# Mutating a nanobody against an archaeal 4Fe-4S binding protein

The target is the 4Fe-4S binding protein from Theionarchaea archaeon: MWHNIPRERIPWFPTVDEEKCTGCRTCFEFCPHSVYEMKGDAVHVSHPYQCVVGCSNCQALCPQGAISFPDIREVRTLIAGLRKDEPPEEDTPRR

The starting nanobody, numbered sequentially along its chain: DVQLQASGGGSVQAGGSLRLSCVASQNISKFPGMGWYRQVPGSQRERVALIDSYGPYYAGSVEGRFTISRDNAKNSIYLQMNNLKPEDSAVYYCRAFSPSSYWGQGTQVTVSS

Folding the sequences together gives this model.
């Protein structure tokens, strides 16, 4: 759960472009949340929901520019919509 | 380029404390993260502690005993090591993360029983 929202409903995690990635291991060595695993010489996003919502530090340190994240503003809008699915307690007509 | 200078190692008895320092030659606020790694002979370097904009992180074996901190004004990170155990004996290295990745020279920590 992330602030009472199931973490799996929040699409914040890295995507690795396999055509750009050289297998340098830097993202795997950096991330303290075990988002990545090395499978042979290739990095995989094995645990995407371990990624801290809003963190993109691994993108900044990839020498090949192979890591991307969704637009944080779009994810924040999605999160706000998920919170509005809670039923309201009161009815407040404006008239 | 970035140069990292690690210091503060030494010999202590079990239960003792040491404080490691790592001074960078550039503004450390530009790095996505910095950390401390350690190595015993015959093993790979292992992450001990990391600090980034979301906070500090620790290996399970040192959590509650070690504290990483950052002082941007002094371009430094520190590792306060309390309640040291013989298993903590290693060469400790600081690391700054960037696409080029930078390592300091090691500083030896030796904990005797």
């Amino acid at each position: 759960m992330w602030h009472n929202i199931p973490r799996e409903r929040i699409p914040w995690f890295p995507t690795v472009d396999e055509e750009k990635c050289t297998g340098c291991r830097t993202c795997f060595e950096f991330c303290p949340h075990s988002v990545y695993e090395m499978k042979g010489d290739a990095v995989h996003v094995s645990h995407p929901y371990q990624c801290v919502v809003g963190c993109s530090n691994c993108q900044a340190l990839c020498p090949q520019g192979a890591i991307s994240f969704p637009d944080i503003r779009e994810v924040r809008t999605l999160i706000a919509g998920l919170r509005k699915d809670e039923p309201p307690e009161e009815d407040t007509p404006r008239r | 380029d970035v140069q990292l200078q690690a210091s503060g190692g030494g010999s202590v008895q079990a239960g003792g404390s040491l404080r490691l320092s790592c001074v960078a030659s550039q503004n450390i606020s530009k790095f996505p993260g910095m950390g401390w790694y350690r190595q015993v002979p015959g093993s790979q370097r292992e992450r001990v502690a990391l600090i980034d904009s979301y906070g500090p992180y620790y290996a399970g074996s040192v959590e509650g005993r070690f504290t990483i901190s950052r002082d941007n004004a002094k371009n430094s990170i520190y590792l306060q090591m309390n309640n040291l155990k013989p298993e903590d004996s290693a060469v400790y290295y600081c690391r700054a993360f960037s696409p080029s990745s930078y390592w300091g020279q090691g500083t030896q920590v030796t904990v005797s029983s």

All structures and outcomes here are computed rather than measured, so real binding may differ.

## Round 1

Q: In the nanobody's CDR2, L50 packs against target F30 and P32, while Y54 rests on target V52 and C55 and hydrogen-bonds to the backbone of G54 and C55. What does L50F+Y54L do?

A: The pair is expected to enhance affinity and becomes the best design so far. F50 and L54 keep their predecessors' packing partners, though the tyrosine's hydrogen bonds are gone. Elsewhere, binder P32 gains contact with target F30, binder R47 hydrogen-bonds to the F30 backbone, and binder S53 to target N57, while binder P99 leaves target P63. An aromatic ring may suit the F30 and P32 surface, but this round cannot separate the two mutations.

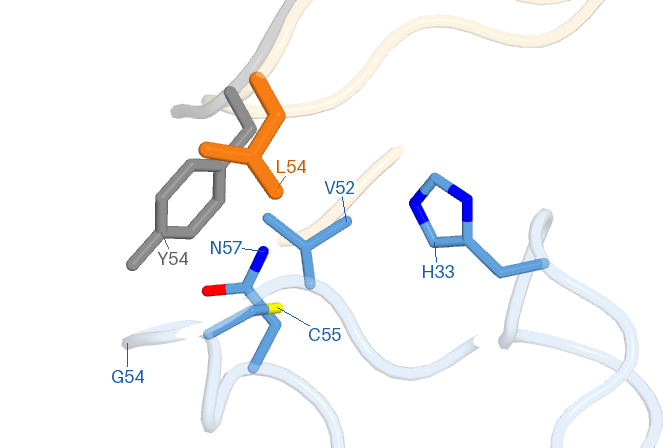
Y54L beside target H33, V52, G54, C55 and N57, with the old side chain gray, the new one orange and target residues blue. Here and below, any dashes link polar atoms that lie close in one sampled model; only those that persist from model to model count as bonds in the text.

## Round 2

Q: Binder F97, in CDR3, lies against the target's helical residues T26, F30 and L61. How does F97L fare?

A: It is predicted to bind far worse, and F97 stays. No reliable pose emerges, so there are no new contacts to inspect. Leucine is also hydrophobic, but it may lack the reach and flat face needed to cover this patch.

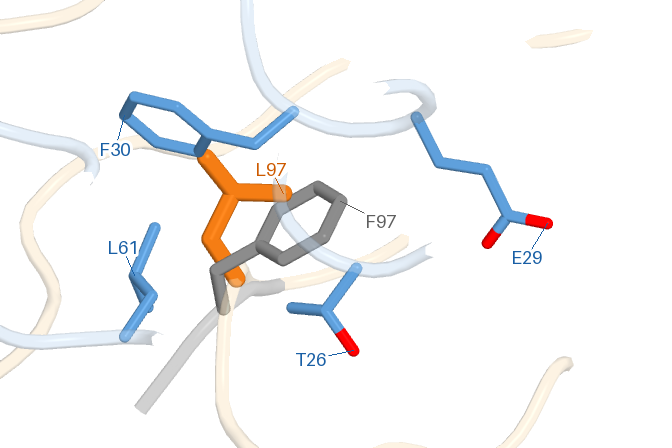
F97L with target T26, E29, F30 and L61.

## Round 3

Q: Binder Y57, in CDR2, packs on the target's loop residues P32 and H33 and hydrogen-bonds to H33. What follows from Y57N?

A: A large reduction in affinity is expected, so the tyrosine is kept. The complex cannot be modelled with confidence. Asparagine can form hydrogen bonds, but it is shorter and has no ring to lay against proline and histidine, which plausibly matters here.

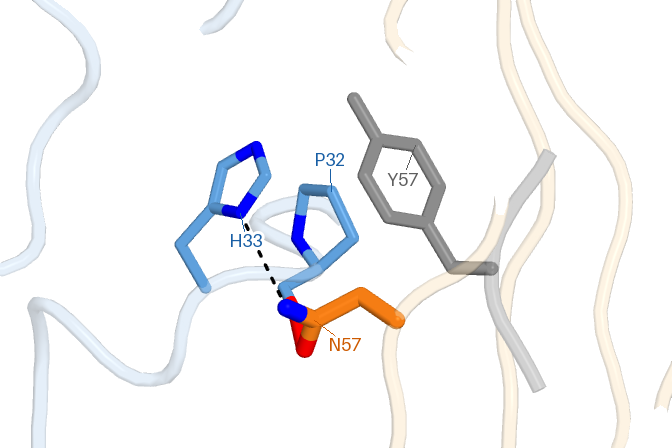
Y57N next to target P32 and H33.

## Round 4

Q: The small CDR2 residue S53 makes a hydrogen bond to target N57. What happens with S53Y?

A: This variant is predicted to bind much worse and is set aside. Its position on the target is uncertain. Both residues carry a hydroxyl, but tyrosine holds it much farther from the backbone, so it probably cannot reproduce the bond, and its ring may crowd the site.

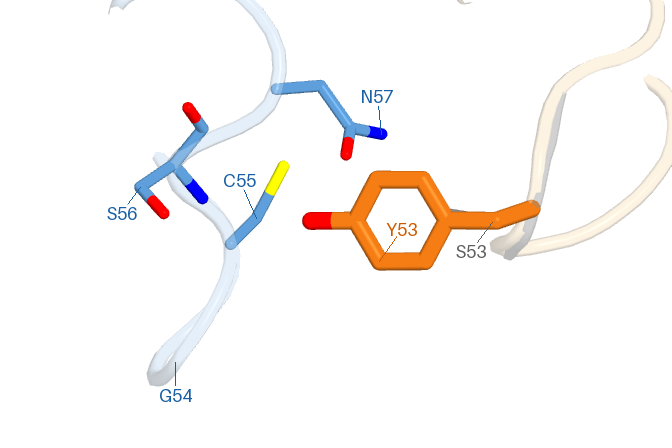
S53Y alongside target G54, C55, S56 and N57.

## Round 5

Q: Binder F50 sits on target F30 and P32. What is the effect of F50Y, which adds a hydroxyl to the ring?

A: The mutation is expected to reduce affinity sharply, and F50 remains. The prediction settles on no dependable binding arrangement. The hydroxyl may be pushed into a nonpolar contact where it has neither room nor a hydrogen-bond partner.

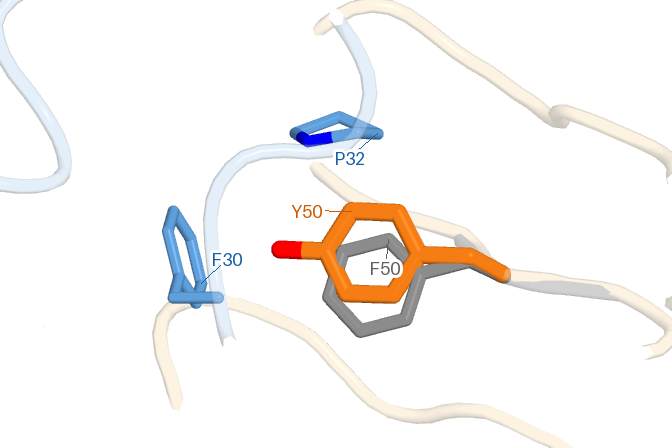
F50Y near target F30 and P32.

## Round 6

Q: At the same contact with target F30 and P32, how does F50W compare with phenylalanine?

A: Tryptophan is predicted to bind far worse and is not adopted. Again there is no trustworthy pose. Taken with F50Y, this suggests that aromatic character is not enough, and that the space may fit nothing larger than a plain phenyl ring.

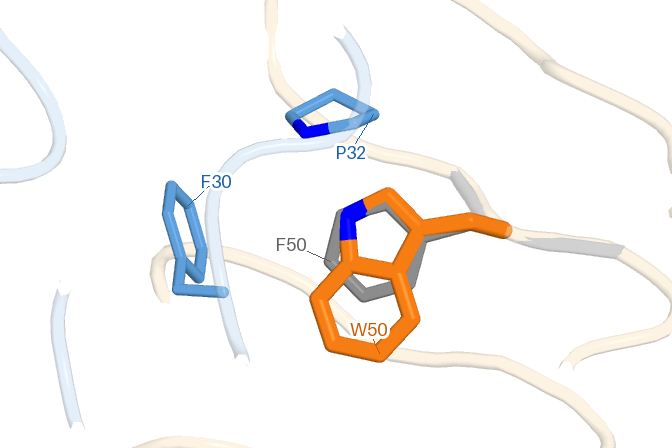
F50W near target F30 and P32.

## Round 7

Q: In CDR3, binder R95 forms a salt bridge with target E29, and F97 contacts target T26, F30 and L61. What comes of R95G+F97P?

A: Together they are expected to reduce affinity greatly, and neither is carried forward. The nanobody cannot be placed reliably. The pair removes a positive charge and an aromatic ring, and flexible glycine and rigid proline could also reshape the loop. Either mutation, or both, could be responsible.

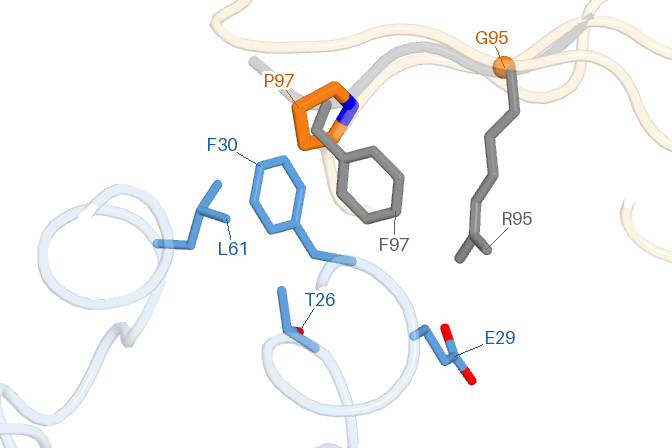
R95G+F97P with target T26, E29, F30 and L61.

## Round 8

Q: Binder S53 hydrogen-bonds to target N57, and binder F97 covers target T26, F30 and L61. Where does S53K+F97Y lead?

A: The double mutant is predicted to bind much worse, leaving the best design so far unchanged. No convincing complex is found. Lysine may be too long for serine's bond, and tyrosine may bring an unwelcome hydroxyl to a largely nonpolar patch, but their effects cannot be told apart.

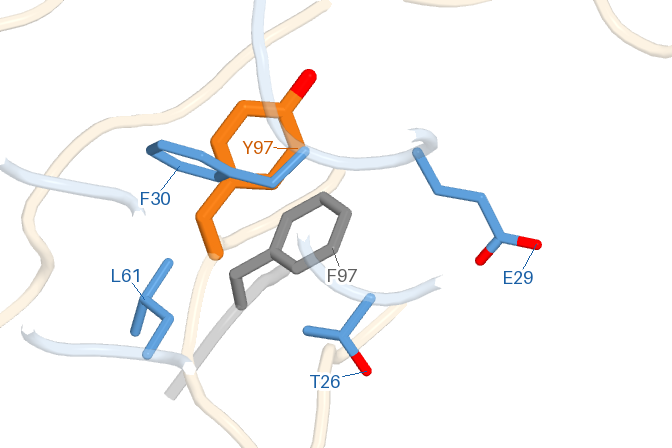
F97Y among target T26, E29, F30 and L61.

## Round 9

Q: Binder R95 pairs with the negative charge of target E29. What does R95H do on its own?

A: Affinity is expected to fall steeply, so arginine stays. The binding mode is left unresolved. Histidine is shorter and mostly uncharged at neutral pH, so it probably cannot sustain the salt bridge. With F97 untouched this time, the result points to R95 as important in its own right.

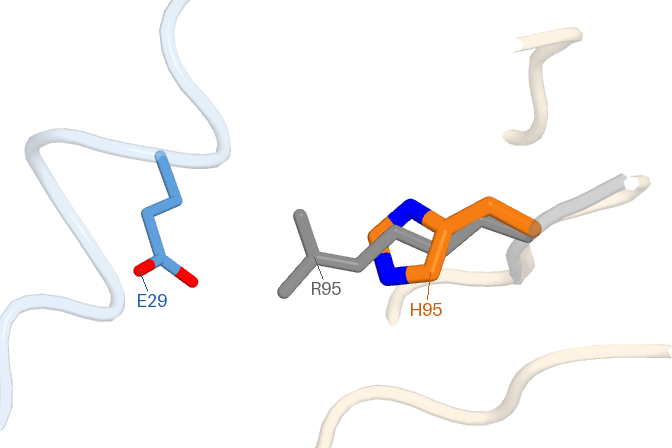
R95H and target E29.

## Round 10

Q: Binder F97 still packs against target T26, F30 and L61. What should we expect from F97V?

A: Valine is predicted to bind far worse and is dropped. It yields no reliable pose. Like leucine, this smaller hydrophobic side chain probably leaves the helical surface poorly covered, which strengthens the case that the size and shape of the phenyl ring matter.

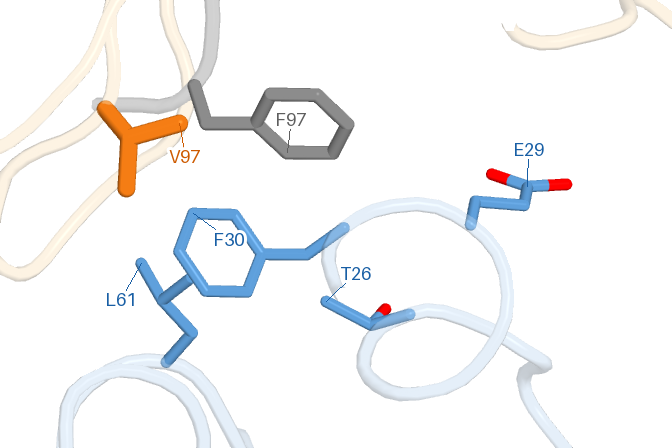
F97V among target T26, E29, F30 and L61.

## Round 11

Q: Binder L54 packs on target V52 and C55, while binder Y57 contacts target P32 and H33, with a hydrogen bond to the latter. How does L54S+Y57N turn out?

A: The combination is expected to reduce affinity and is not kept. S54 only grazes V52 and C55. The binder's new N57 still packs on target P32 but loses H33, and binder F97 loses target T26. Removing the tyrosine is a likely cause, given round 3. Yet Y57N alone fares worse than this pair, so serine at 54 may soften the loss, in a way the contacts do not explain.

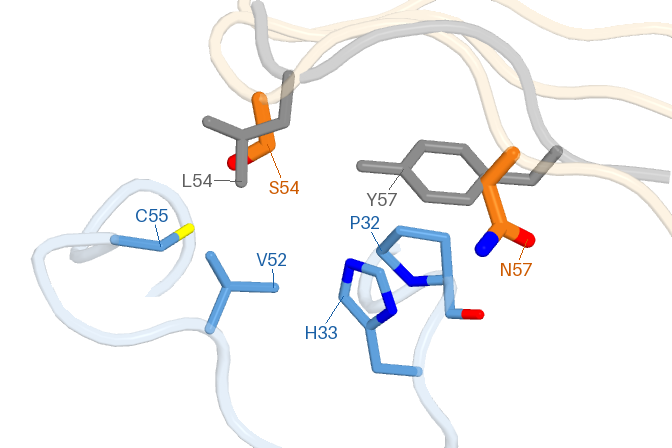
L54S+Y57N beside target P32, H33, V52 and C55.

## Round 12

Q: In CDR2, binder D52 lightly touches target P32 and N57, and its neighbor S53 hydrogen-bonds to that same N57. What is the result of D52S+S53T?

A: Much worse binding is predicted, and both original residues stay. The prediction offers no credible pose. Threonine keeps a hydroxyl but adds a branch, while serine at 52 gives up a carboxylate. Either change might disturb the loop's fit around target N57, and this round does not show which.

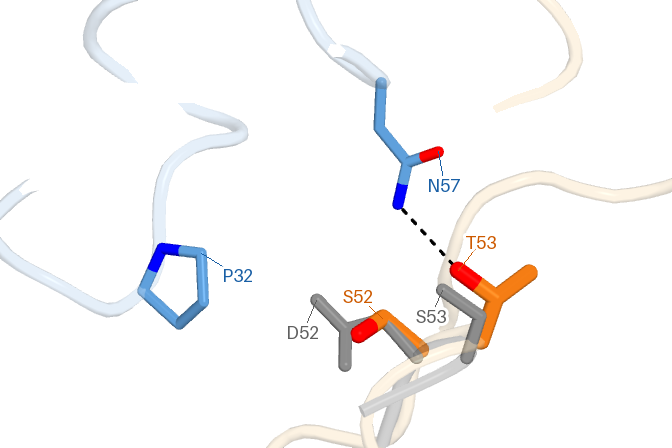
D52S+S53T by target P32 and N57.

## Round 13

Q: Binder P99, in CDR3, rests on target L61. What does P99V bring?

A: It is expected to enhance affinity, and V99 joins F50 and L54 in the best design so far. Valine packs on both L61 and the target's loop residue P63, although binder F97 loses contact with target T26. The branched nonpolar side chain probably covers this hydrophobic spot more fully, and releasing proline's backbone constraint may help it settle there.

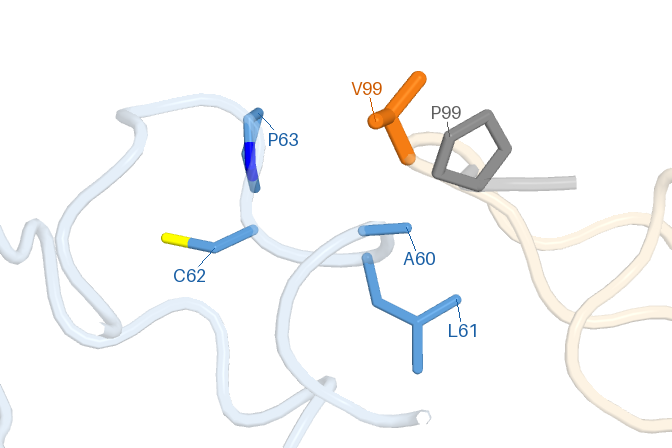
P99V with target A60, L61, C62 and P63.

## Round 14

Q: The binder's own P32, in CDR1, packs against target F30 and L61. How does P32Y fare?

A: It is predicted to bind far worse, so proline remains. Y32 keeps F30 and L61 and also reaches target N57 and A60. Binder Y37 and R47 gain hydrogen bonds to the backbone of target E29 and C31, respectively, and binder F97 gains packing on L61. However, binder D52 and S53 lose their hydrogen bonds to target N57, and binder L54 leaves target C55. The bulky ring seems to displace CDR2, at a cost that the added contacts do not repay.

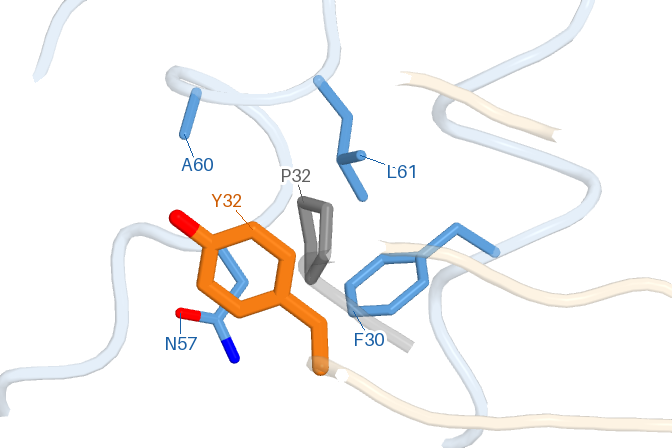
P32Y against target F30, N57, A60 and L61.

## Round 15

Q: Binder L54 lies against the target's loop residues V52 and C55. What happens with L54N?

A: Asparagine is predicted to bind better, and the best design so far now carries N54. It only brushes target V52, C55 and N57, so the contacts do not explain the gain. A small polar residue may simply be more comfortable at this part of CDR2, which would also fit the apparent benefit of serine in round 11.

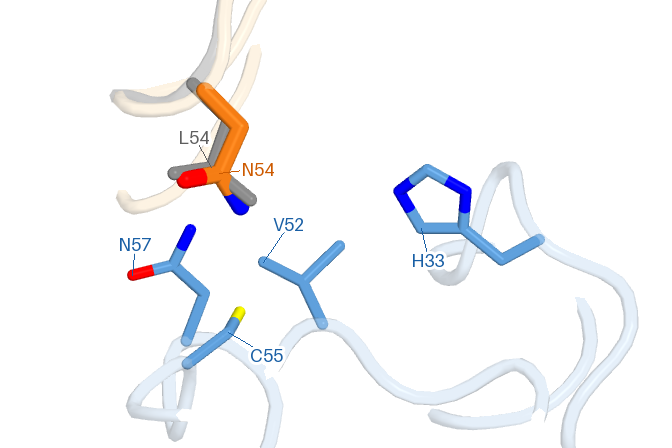
L54N near target H33, V52, C55 and N57.

## Round 16

Q: Binder F50 packs on target F30 and P32. What does F50L, which restores the starting residue, do in this setting?

A: The reversal is expected to reduce affinity substantially, and F50 is retained. Leucine touches the same target residues, but binder P32 loses target F30. Binder Y37 gains a hydrogen bond to the target's E29 backbone, while binder R47 and D52 gain packing on target P32 and F30, respectively. The smaller side chain probably fills the site less well, letting its neighbors shift. This isolates the value of F50 here and suggests that it contributed in round 1.

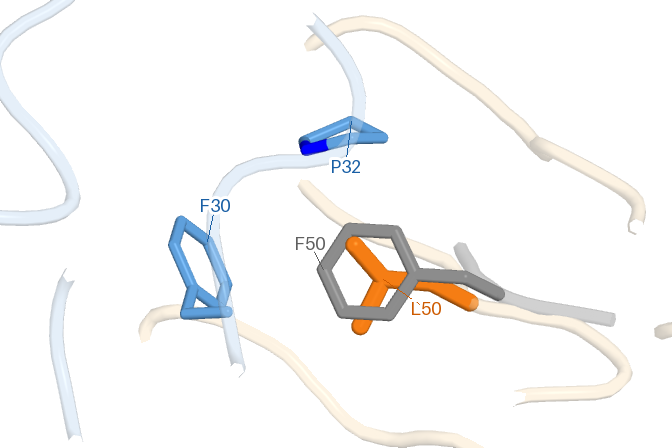
F50L next to target F30 and P32.

## What this target wants from a binder

The best design overall comes from round 15 and carries L50F+Y54N+P99V. It has a confidently modelled interface and is predicted to bind far better than the starting nanobody.

Its sequence is: DVQLQASGGGSVQAGGSLRLSCVASQNISKFPGMGWYRQVPGSQRERVAFIDSNGPYYAGSVEGRFTISRDNAKNSIYLQMNNLKPEDSAVYYCRAFSVSSYWGQGTQVTVSS

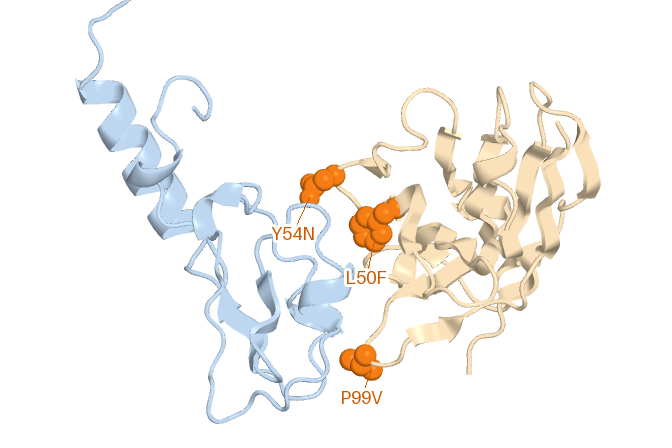
The final complex, with the target pale blue, the binder pale orange and side chains that differ from the start as orange spheres.

The predictions favor closely fitted nonpolar side chains around target F30, P32, L61 and P63. Phenylalanine is preferred at binder position 50, against F30 and P32, and at 97, which finishes against E29 and F30. Binder P32 lies on target F30, N57 and L61, and valine at 99 extends the packing over L61 and P63.

Around that core, the predictions favor keeping the polar partners. Binder R95 forms the salt bridge to target E29, and framework R47 hydrogen-bonds to the backbone of E29 and F30, though R47 itself is untested. Binder D52 and S53 hydrogen-bond to target N57, and binder Y57 offers a ring to target P32 and H33 and a hydrogen bond to H33. At binder position 54, polar asparagine is preferred to leucine despite its light contact.

The changes to avoid, by these predictions, are shrinking either phenylalanine, enlarging F50, putting a bulky ring at binder position 32 or 53, and giving up the charge of R95 or the ring of Y57.